Side-chain swaps in a minibinder against a TipAS antibiotic-recognition domain

The binder covers a broad, largely helical surface of a TipAS antibiotic-recognition domain-containing protein from Alphaproteobacteria. This surface is rich in aromatic side chains and takes in the target's N-terminal helices and several proline-containing loops. The binder has 87 residues in three helices.

Target sequence: MTHADWKQVVDRYYTPEEQARWADRMPTGFDQQGYADQWEALGTRIAAALPLDPASPQAGELYDAWQALLAPFTAVATPEMMKGATKLYDAMPEWQGERQPPFSPEVWSFIKAVKAARGSVRE

Starting binder sequence: SAEEARQDQILFFYYIRIDYAMGLSERGPEAARRAREILREIFGQLWWRYQRARSERIRRRIDELMELALREMERIERELEEAEAAQ

Predicted structure:
């Protein structure tokens, strides 16, 4: 949509007063920046630990930290929603120039390997 | 660029939250109302970012997320109205 098309839609959801308050600051709500920062920190922590055996206790601790950051969103997720999120992560190497997740493809490959090692036990 | 990469990361998690709200919306009328509020919050923040995006690529990504959020808000609103009319 154009800016003018979006403005029309925005006016349906927000008063002129609400919009005026946003001239100097973002609408209040979930701290999206802080959450992204937590993911960047975890990605850096994992990258610094590599290479690491996916079956090791240390890999398990990193995976648990990963799951803890996902918990606010996975508590209500259906299996189909989780498959959708996995598809996005699996396509990560193809996101070059369009999307940048908070962690490298190497970190994602490691997390998938840890999940696989744990899945043989949990399934 | 480093700034574009950071914006990509932030926008990635907006998508994750939209996807979460979509799934939440299917868990009954109260959950659907909560999902609508989450999407409304996201839409407002994305509009704020849209107006301030300095890269056309980032602006297009924000536009895609705004379209998704709007579509889902409208779907949820229709479904809630139908459920209330059936009472």
């Amino acid at each position: 949509m154009t800016h003018a098309d979006w403005k029309q839609v925005v006016d349906r959801y927000y008063t002129p007063e609400e919009q005026a308050r946003w001239a100097d600051r973002m609408p209040t709500g979930f701290d999206q920046q802080g959450y992204a920062d937590q993911w960047e920190a975890l990605g850096t922590r994992i990258a610094a630990a590599l290479p690491l055996d996916p079956a090791s206790p240390q890999a398990g601790e990193l995976y648990d930290a990963w799951q803890a950051l996902l918990a606010p969103f996975t508590a209500v997720a259906t299996p189909e929603m989780m498959k959708g999120a996995t598809k996005l992560y699996d396509a990560m190497p193809e996101w070059q120039g369009e999307r940048q997740p908070p962690f490298s493809p190497e970190v994602w490959s490691f997390i998938k390997a840890v999940k696989a090692a744990r899945g043989s036990v949990r399934e | 660029s480093a700034e574009e990469a950071r914006q990509d990361q932030i926008l990635f998690f907006y998508y994750i939250r939209i996807d979460y709200a979509m799934g939440l919306s299917e868990r009954g009328p109260e959950a659907a109302r909560r999902a609508r509020e989450i999407l409304r919050e996201i839409f407002g923040q994305l509009w704020w970012r849209y107006q301030r995006a300095r890269s056309e690529r980032i602006r297009r990504r924000i536009d895609e997320l705004m379209e998704l959020a709007l579509r889902e808000m409208e779907r949820i609103e229709r479904e809630l109205e139908e459920a209330e009319a059936a009472q």

All structures are models, and each verdict that a swap strengthens, weakens or preserves binding comes from calculation rather than experiment. Each variant is made from, and compared with, the working design, the best one so far. Swaps always refer to the binder.

The first variant is Phe12Leu/Asp19Met/Trp48Glu. In helix 1, Phe12 lies against target Tyr89, Trp95, Pro101 and Pro102, while Asp19 has no steady partner. Trp48, in helix 2, rests on target Trp22 and the Arg25–Pro27 loop and hydrogen-bonds to their backbone. The variant underperforms severely in silico, and no reliable complex emerges. Losing two aromatic rings at once is a plausible cause, though the swaps cannot be separated.

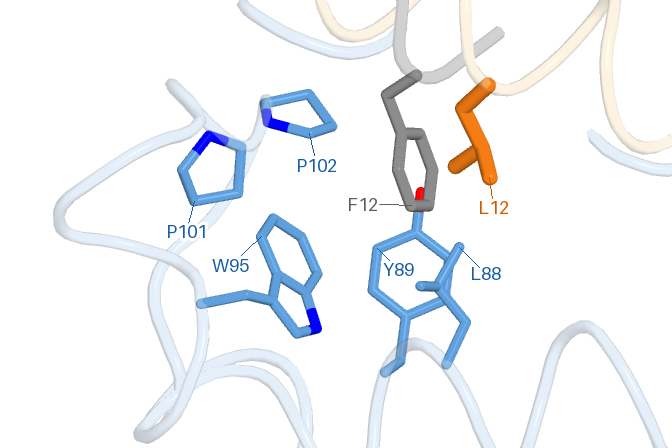
Phe12Leu near target Tyr89, Trp95, Pro101 and Pro102, with the old side chain gray, the new one orange and target residues blue. Each close-up shows one of several predicted models, with close polar atoms joined by dashes; some don't hold up in repeat predictions, and the text doesn't count them.

Arg17Asn shortens a helix 1 residue that lies along target Phe30 and Phe73 and hydrogen-bonds to Gln32. The calculation strongly disfavors it and cannot place the binder with confidence. Asparagine is probably too short to cover the rings and also reach the polar partner.

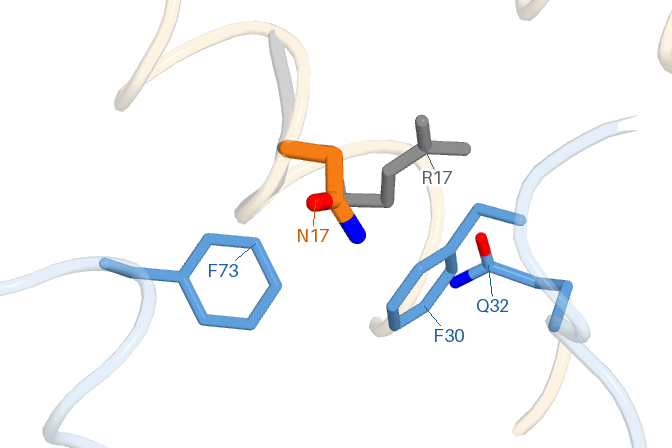
Arg17Asn, overlaid on the earlier pose, with target Phe30, Gln32 and Phe73.

Phe13Trp enlarges a helix 1 ring that touches target Tyr35, Trp39 and Pro102, at a position whose backbone hydrogen-bonds to Gln32. The modelled interface improves, and this variant becomes the working design. Tryptophan keeps those contacts and adds target Ala36 and Phe73, suggesting that it fills this hydrophobic pocket more fully.

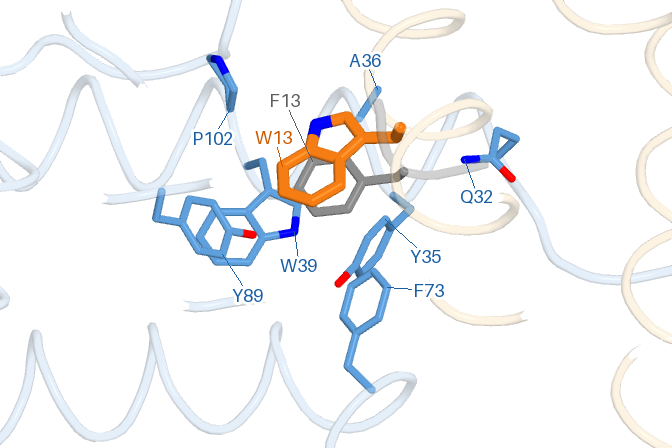
Phe13Trp among target Tyr35, Ala36, Trp39, Phe73 and Pro102.

Tyr14Leu replaces the next residue, which leans on target Gln32. This variant underperforms by a wide margin in silico. Leucine still touches Gln32, but the backbone bond from binder Trp13 to that residue disappears and nearby helix 2 contacts rearrange. The tyrosine ring may help seat this region more than its modest contact suggests.

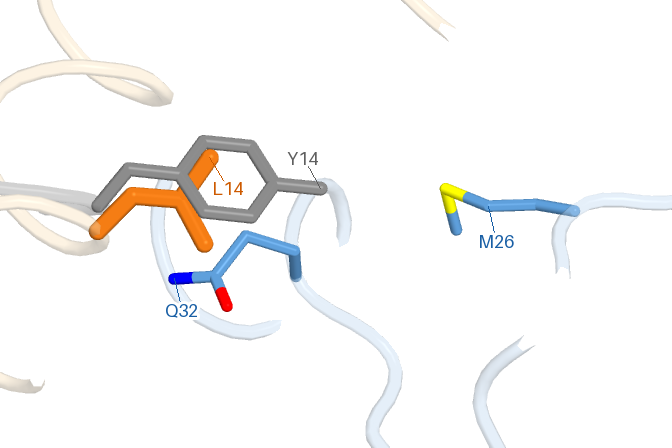
Tyr14Leu beside target Met26 and Gln32.

Asp19Asn removes a charge from a helix 1 position with no consistent target contact. The calculation is essentially indifferent, and the working design keeps Asp19. Asparagine finds no partner either, so the charge appears to matter little here.

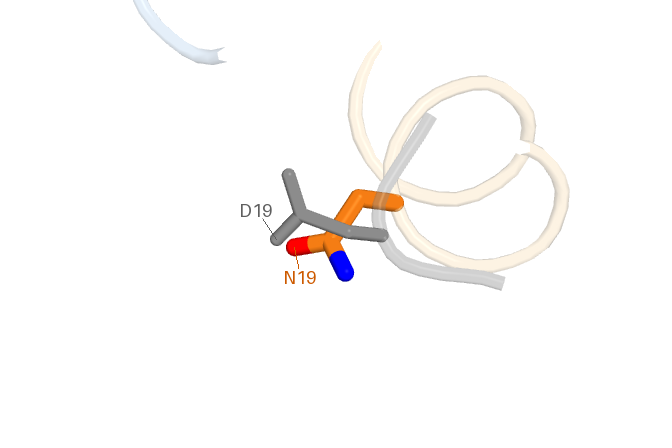
Asp19Asn, with no target residue close enough to draw.

In Tyr14Thr/Trp47Met/Gln51Tyr, the swap next to target Gln32 is joined by two in helix 2. Trp47 spans target His3, Trp6, Lys7, Val10 and Trp22, and Gln51 only grazes His3. The modelled interface deteriorates. Thr14 hydrogen-bonds to Gln32, and Tyr51 lies against His3 and bonds to its backbone, but Met47 misses His3 and Lys7. The Trp13 backbone bond is again lost. The new polar contacts seemingly fail to repay the removal of two rings.

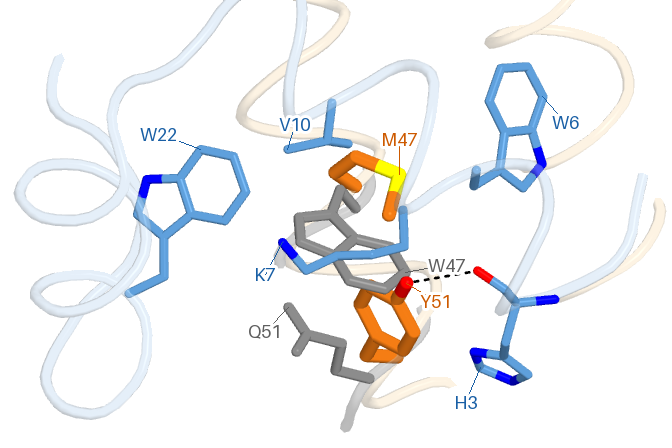
Trp47Met and Gln51Tyr with target His3, Trp6, Lys7, Val10 and Trp22.

Phe12Ile/Phe43Val/Asp63Trp alters all three helices. Phe12 touches target Trp95, Pro101 and Pro102, and Phe43 nests among target Trp6, Val9, Val10 and Tyr14. Asp63 hydrogen-bonds to target Trp6 and the Met1 backbone. The variant is heavily disfavored by the calculation, which yields no dependable pose. Smaller, branched side chains could leave cavities, and tryptophan cannot accept hydrogen bonds as aspartate does, but no single swap can be blamed.

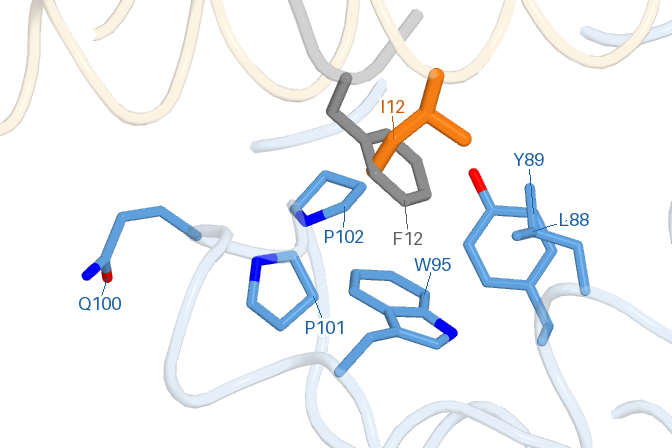
Phe12Ile near target Leu88, Trp95, Pro101 and Pro102.

Trp13Met puts a flexible chain in place of the ring that contacts target Tyr35, Ala36, Trp39, Phe73 and Pro102. It underperforms in silico. Methionine retains most of these partners but loses Phe73, as does binder Ile16, and the backbone bond to Gln32 goes too. With its neighbors unchanged, methionine seems to fill the pocket less well.

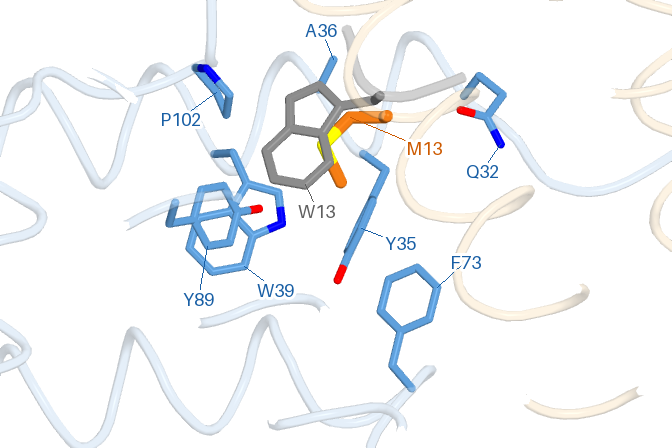
Trp13Met among target Gln32, Tyr35, Trp39, Phe73 and Pro102.

Phe43Ala trims to a methyl group the helix 2 side chain set among target Trp6, Val9, Val10 and Tyr14. The modelled interface deteriorates sharply, leaving no trustworthy binding pose. This lone swap points to Phe43 as a hydrophobic anchor on the target's N-terminal region.

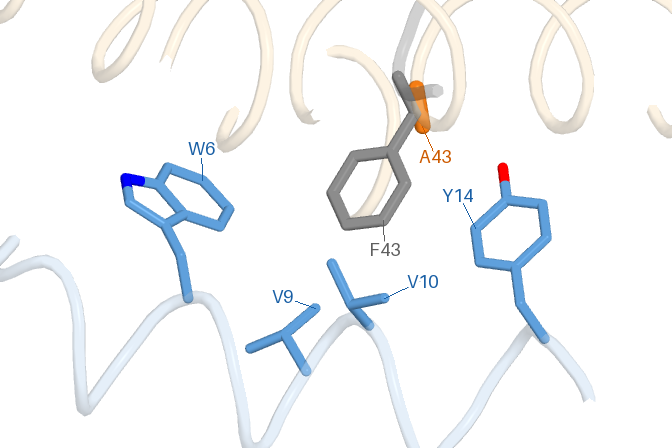
Phe43Ala facing target Trp6, Val9, Val10 and Tyr14.

Trp13Phe/Trp48Phe/Asp63Glu makes three conservative changes. Trp13 occupies the pocket at target Trp39, Trp48 hydrogen-bonds to the backbone of target Trp22 and Arg25, and Asp63 engages target Met1 and Trp6. The calculation disfavors the combination. Glu63 preserves the aspartate's contacts, but Phe13 no longer reaches target Phe73. Phe48 packs as before yet, lacking an indole NH, forms neither hydrogen bond. Undoing the earlier gain at position 13 probably explains at least part of the decline.

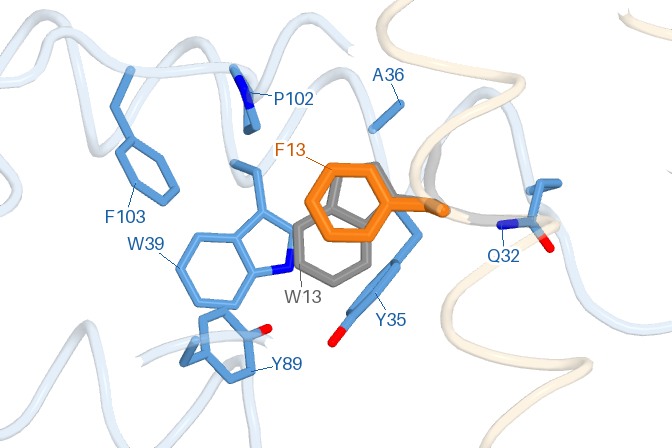
Trp13Phe with target Tyr35, Ala36, Trp39 and Pro102.

The next variant is Gly44Tyr/Tyr50Ile/Glu77Val. The Gly44 backbone hydrogen-bonds to target Tyr14, Tyr50 rests on target His3 and Trp6, and Glu77 in helix 3 just brushes target Tyr13. It underperforms drastically in silico, without a credible docked arrangement. A tyrosine may not fit where glycine lets helix 2 approach so closely, although the other swaps could contribute.

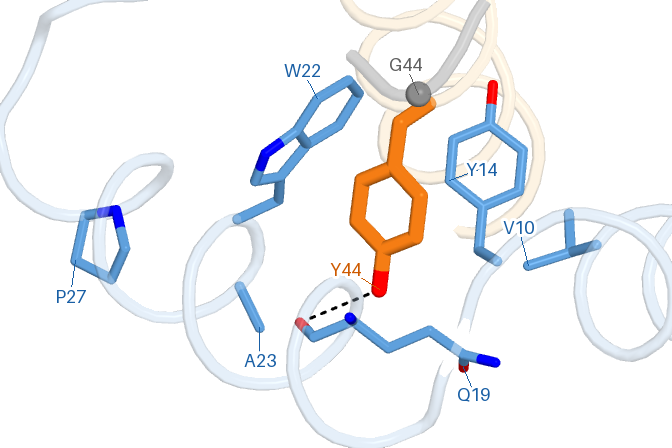
Gly44Tyr near target Val10, Tyr14, Trp22 and Pro27.

Gln9Met/Trp13Gly/Glu67Phe changes two residues a turn apart in helix 1 and one in helix 3. Gln9 touches target Pro102 and bonds to the Pro101 backbone, Trp13 sits in its aromatic pocket, and Glu67 lies against target Trp6. The variant greatly outperforms the working design in silico and takes its place. Gly13 keeps only the backbone bond to target Gln32, while Met9 now contacts target Ala36, Trp39, Glu40, Pro102 and Phe103. Binder Phe12 gains target Trp39 and Phe103, binder Ile10 gains Ala36, and Phe67 stays on Trp6. Removing the large ring may let its neighbors settle into the pocket together, but none of these swaps is tested alone.

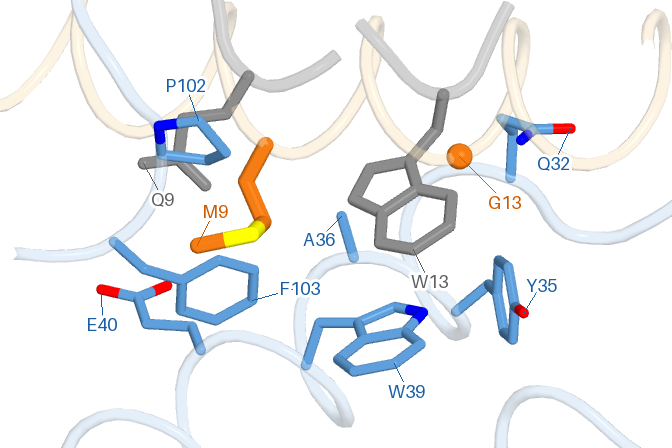
Trp13Gly and Gln9Met with target Gln32, Ala36, Trp39, Pro102 and Phe103.

Arg6Trp replaces a residue near the start of helix 1 that now makes only marginal contact with target Gln33. The calculation is strongly against it, and the binder's placement becomes uncertain. So faint a contact does not explain the result. Tryptophan may suit the nearby acidic target residues Asp37 and Glu40 less well than arginine does.

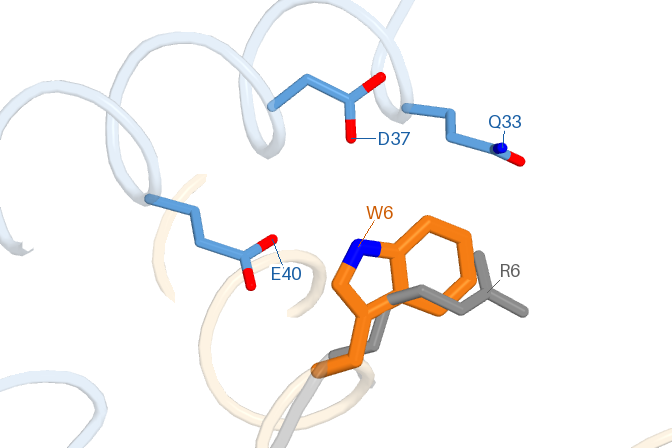
Arg6Trp, overlaid on the earlier pose, near target Gln33, Asp37 and Glu40.

Arg17Leu offers a purely hydrophobic replacement for the arginine that contacts target Phe30, Phe73 and Gln32. The modelled interface deteriorates greatly, and no pose is well supported. Since asparagine also fares badly, the site seems to need arginine's combination of length and a charged, hydrogen-bonding tip.

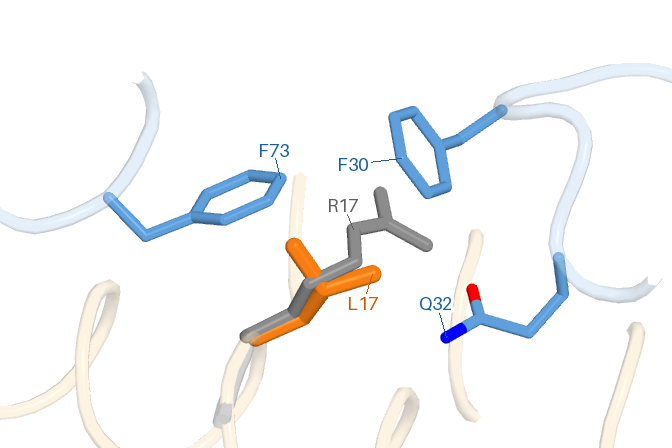
Arg17Leu, overlaid on the earlier pose, with target Phe30, Gln32 and Phe73.

Arg40Asn/Phe43Ile/Trp48Met lies wholly in helix 2. Arg40 forms a salt bridge with target Glu18 and hydrogen bonds with target Tyr13 and Tyr14. Phe43 and Trp48 occupy their sites at target Trp6 and Trp22, respectively. The variant is disfavored by the calculation. Asn40 retains target Tyr14 but loses the salt bridge, Ile43 leaves Trp6 and both valines for target Tyr14 and Trp22, and Met48 packs without hydrogen bonding. The backbone bonds of binder Gly13 and Gly44 also vanish, suggesting a looser fit overall.

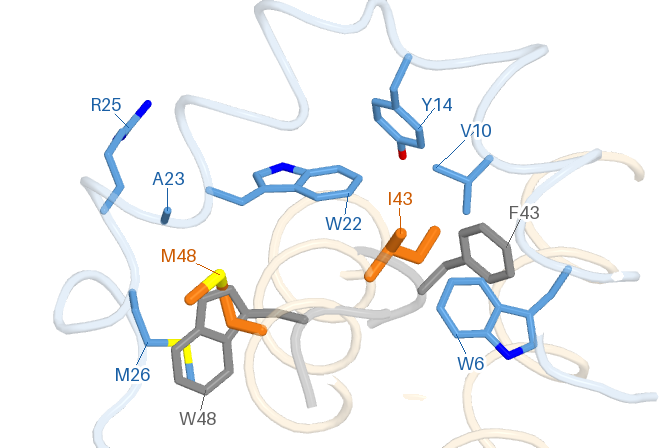
Trp48Met and Phe43Ile with target Trp6, Tyr14, Trp22 and Met26.

Phe12Met replaces a ring now surrounded by target Trp39, Met92, Pro102, Phe103 and Trp108. It underperforms substantially in silico. Methionine touches only target Leu88, and binder Ile16 loses target Tyr35, Trp39 and Leu70. The rigid ring probably both fills this cluster and holds the next helical turn in place.

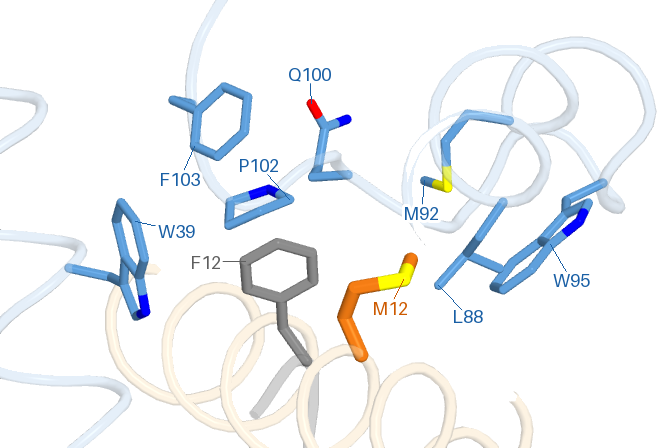
Phe12Met among target Trp39, Leu88, Met92, Pro102 and Phe103.

The best design overall is therefore the Gln9Met/Trp13Gly/Glu67Phe variant, which differs from the start by Gln9Met/Phe13Gly/Glu67Phe. It far outperforms the starting design in silico, and its interface is predicted with confidence.

Final binder sequence: SAEEARQDMILFGYYIRIDYAMGLSERGPEAARRAREILREIFGQLWWRYQRARSERIRRRIDELMFLALREMERIERELEEAEAAQ

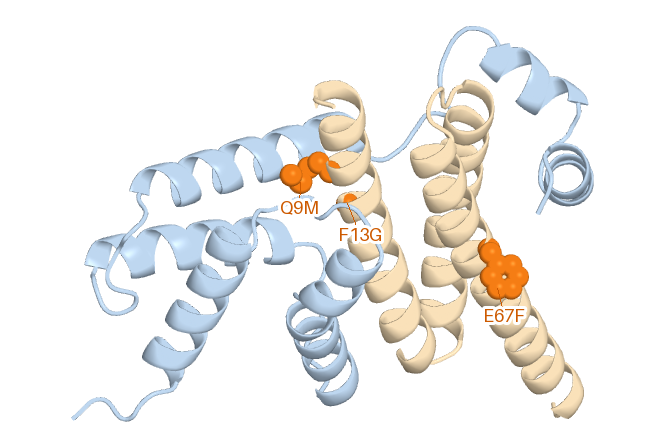
The final complex, with the target pale blue, the binder pale orange and side chains that differ from the start as orange spheres.

The predictions favor a binder that fills two hydrophobic regions of this target. Around target Trp39, Pro102 and Phe103, helix 1 does best with aromatic Phe12 and with Met9 beside Gly13, a pairing seen only together with Phe67. While position 9 is glutamine, tryptophan is the preferred residue at 13 among those tried. Around target Trp6, Val10 and Trp22, the predictions favor Phe43 and, on evidence from combined swaps, Trp47, Trp48 and a compact Gly44. Near target Gln32 they favor keeping binder Tyr14 and the long, charged Arg17, and Arg40 may be worth retaining opposite target Glu18. They argue against shrinking the rings at binder positions 12, 14 and 43, shortening Arg17 or placing tryptophan at position 6, while position 19 tolerates either aspartate or asparagine.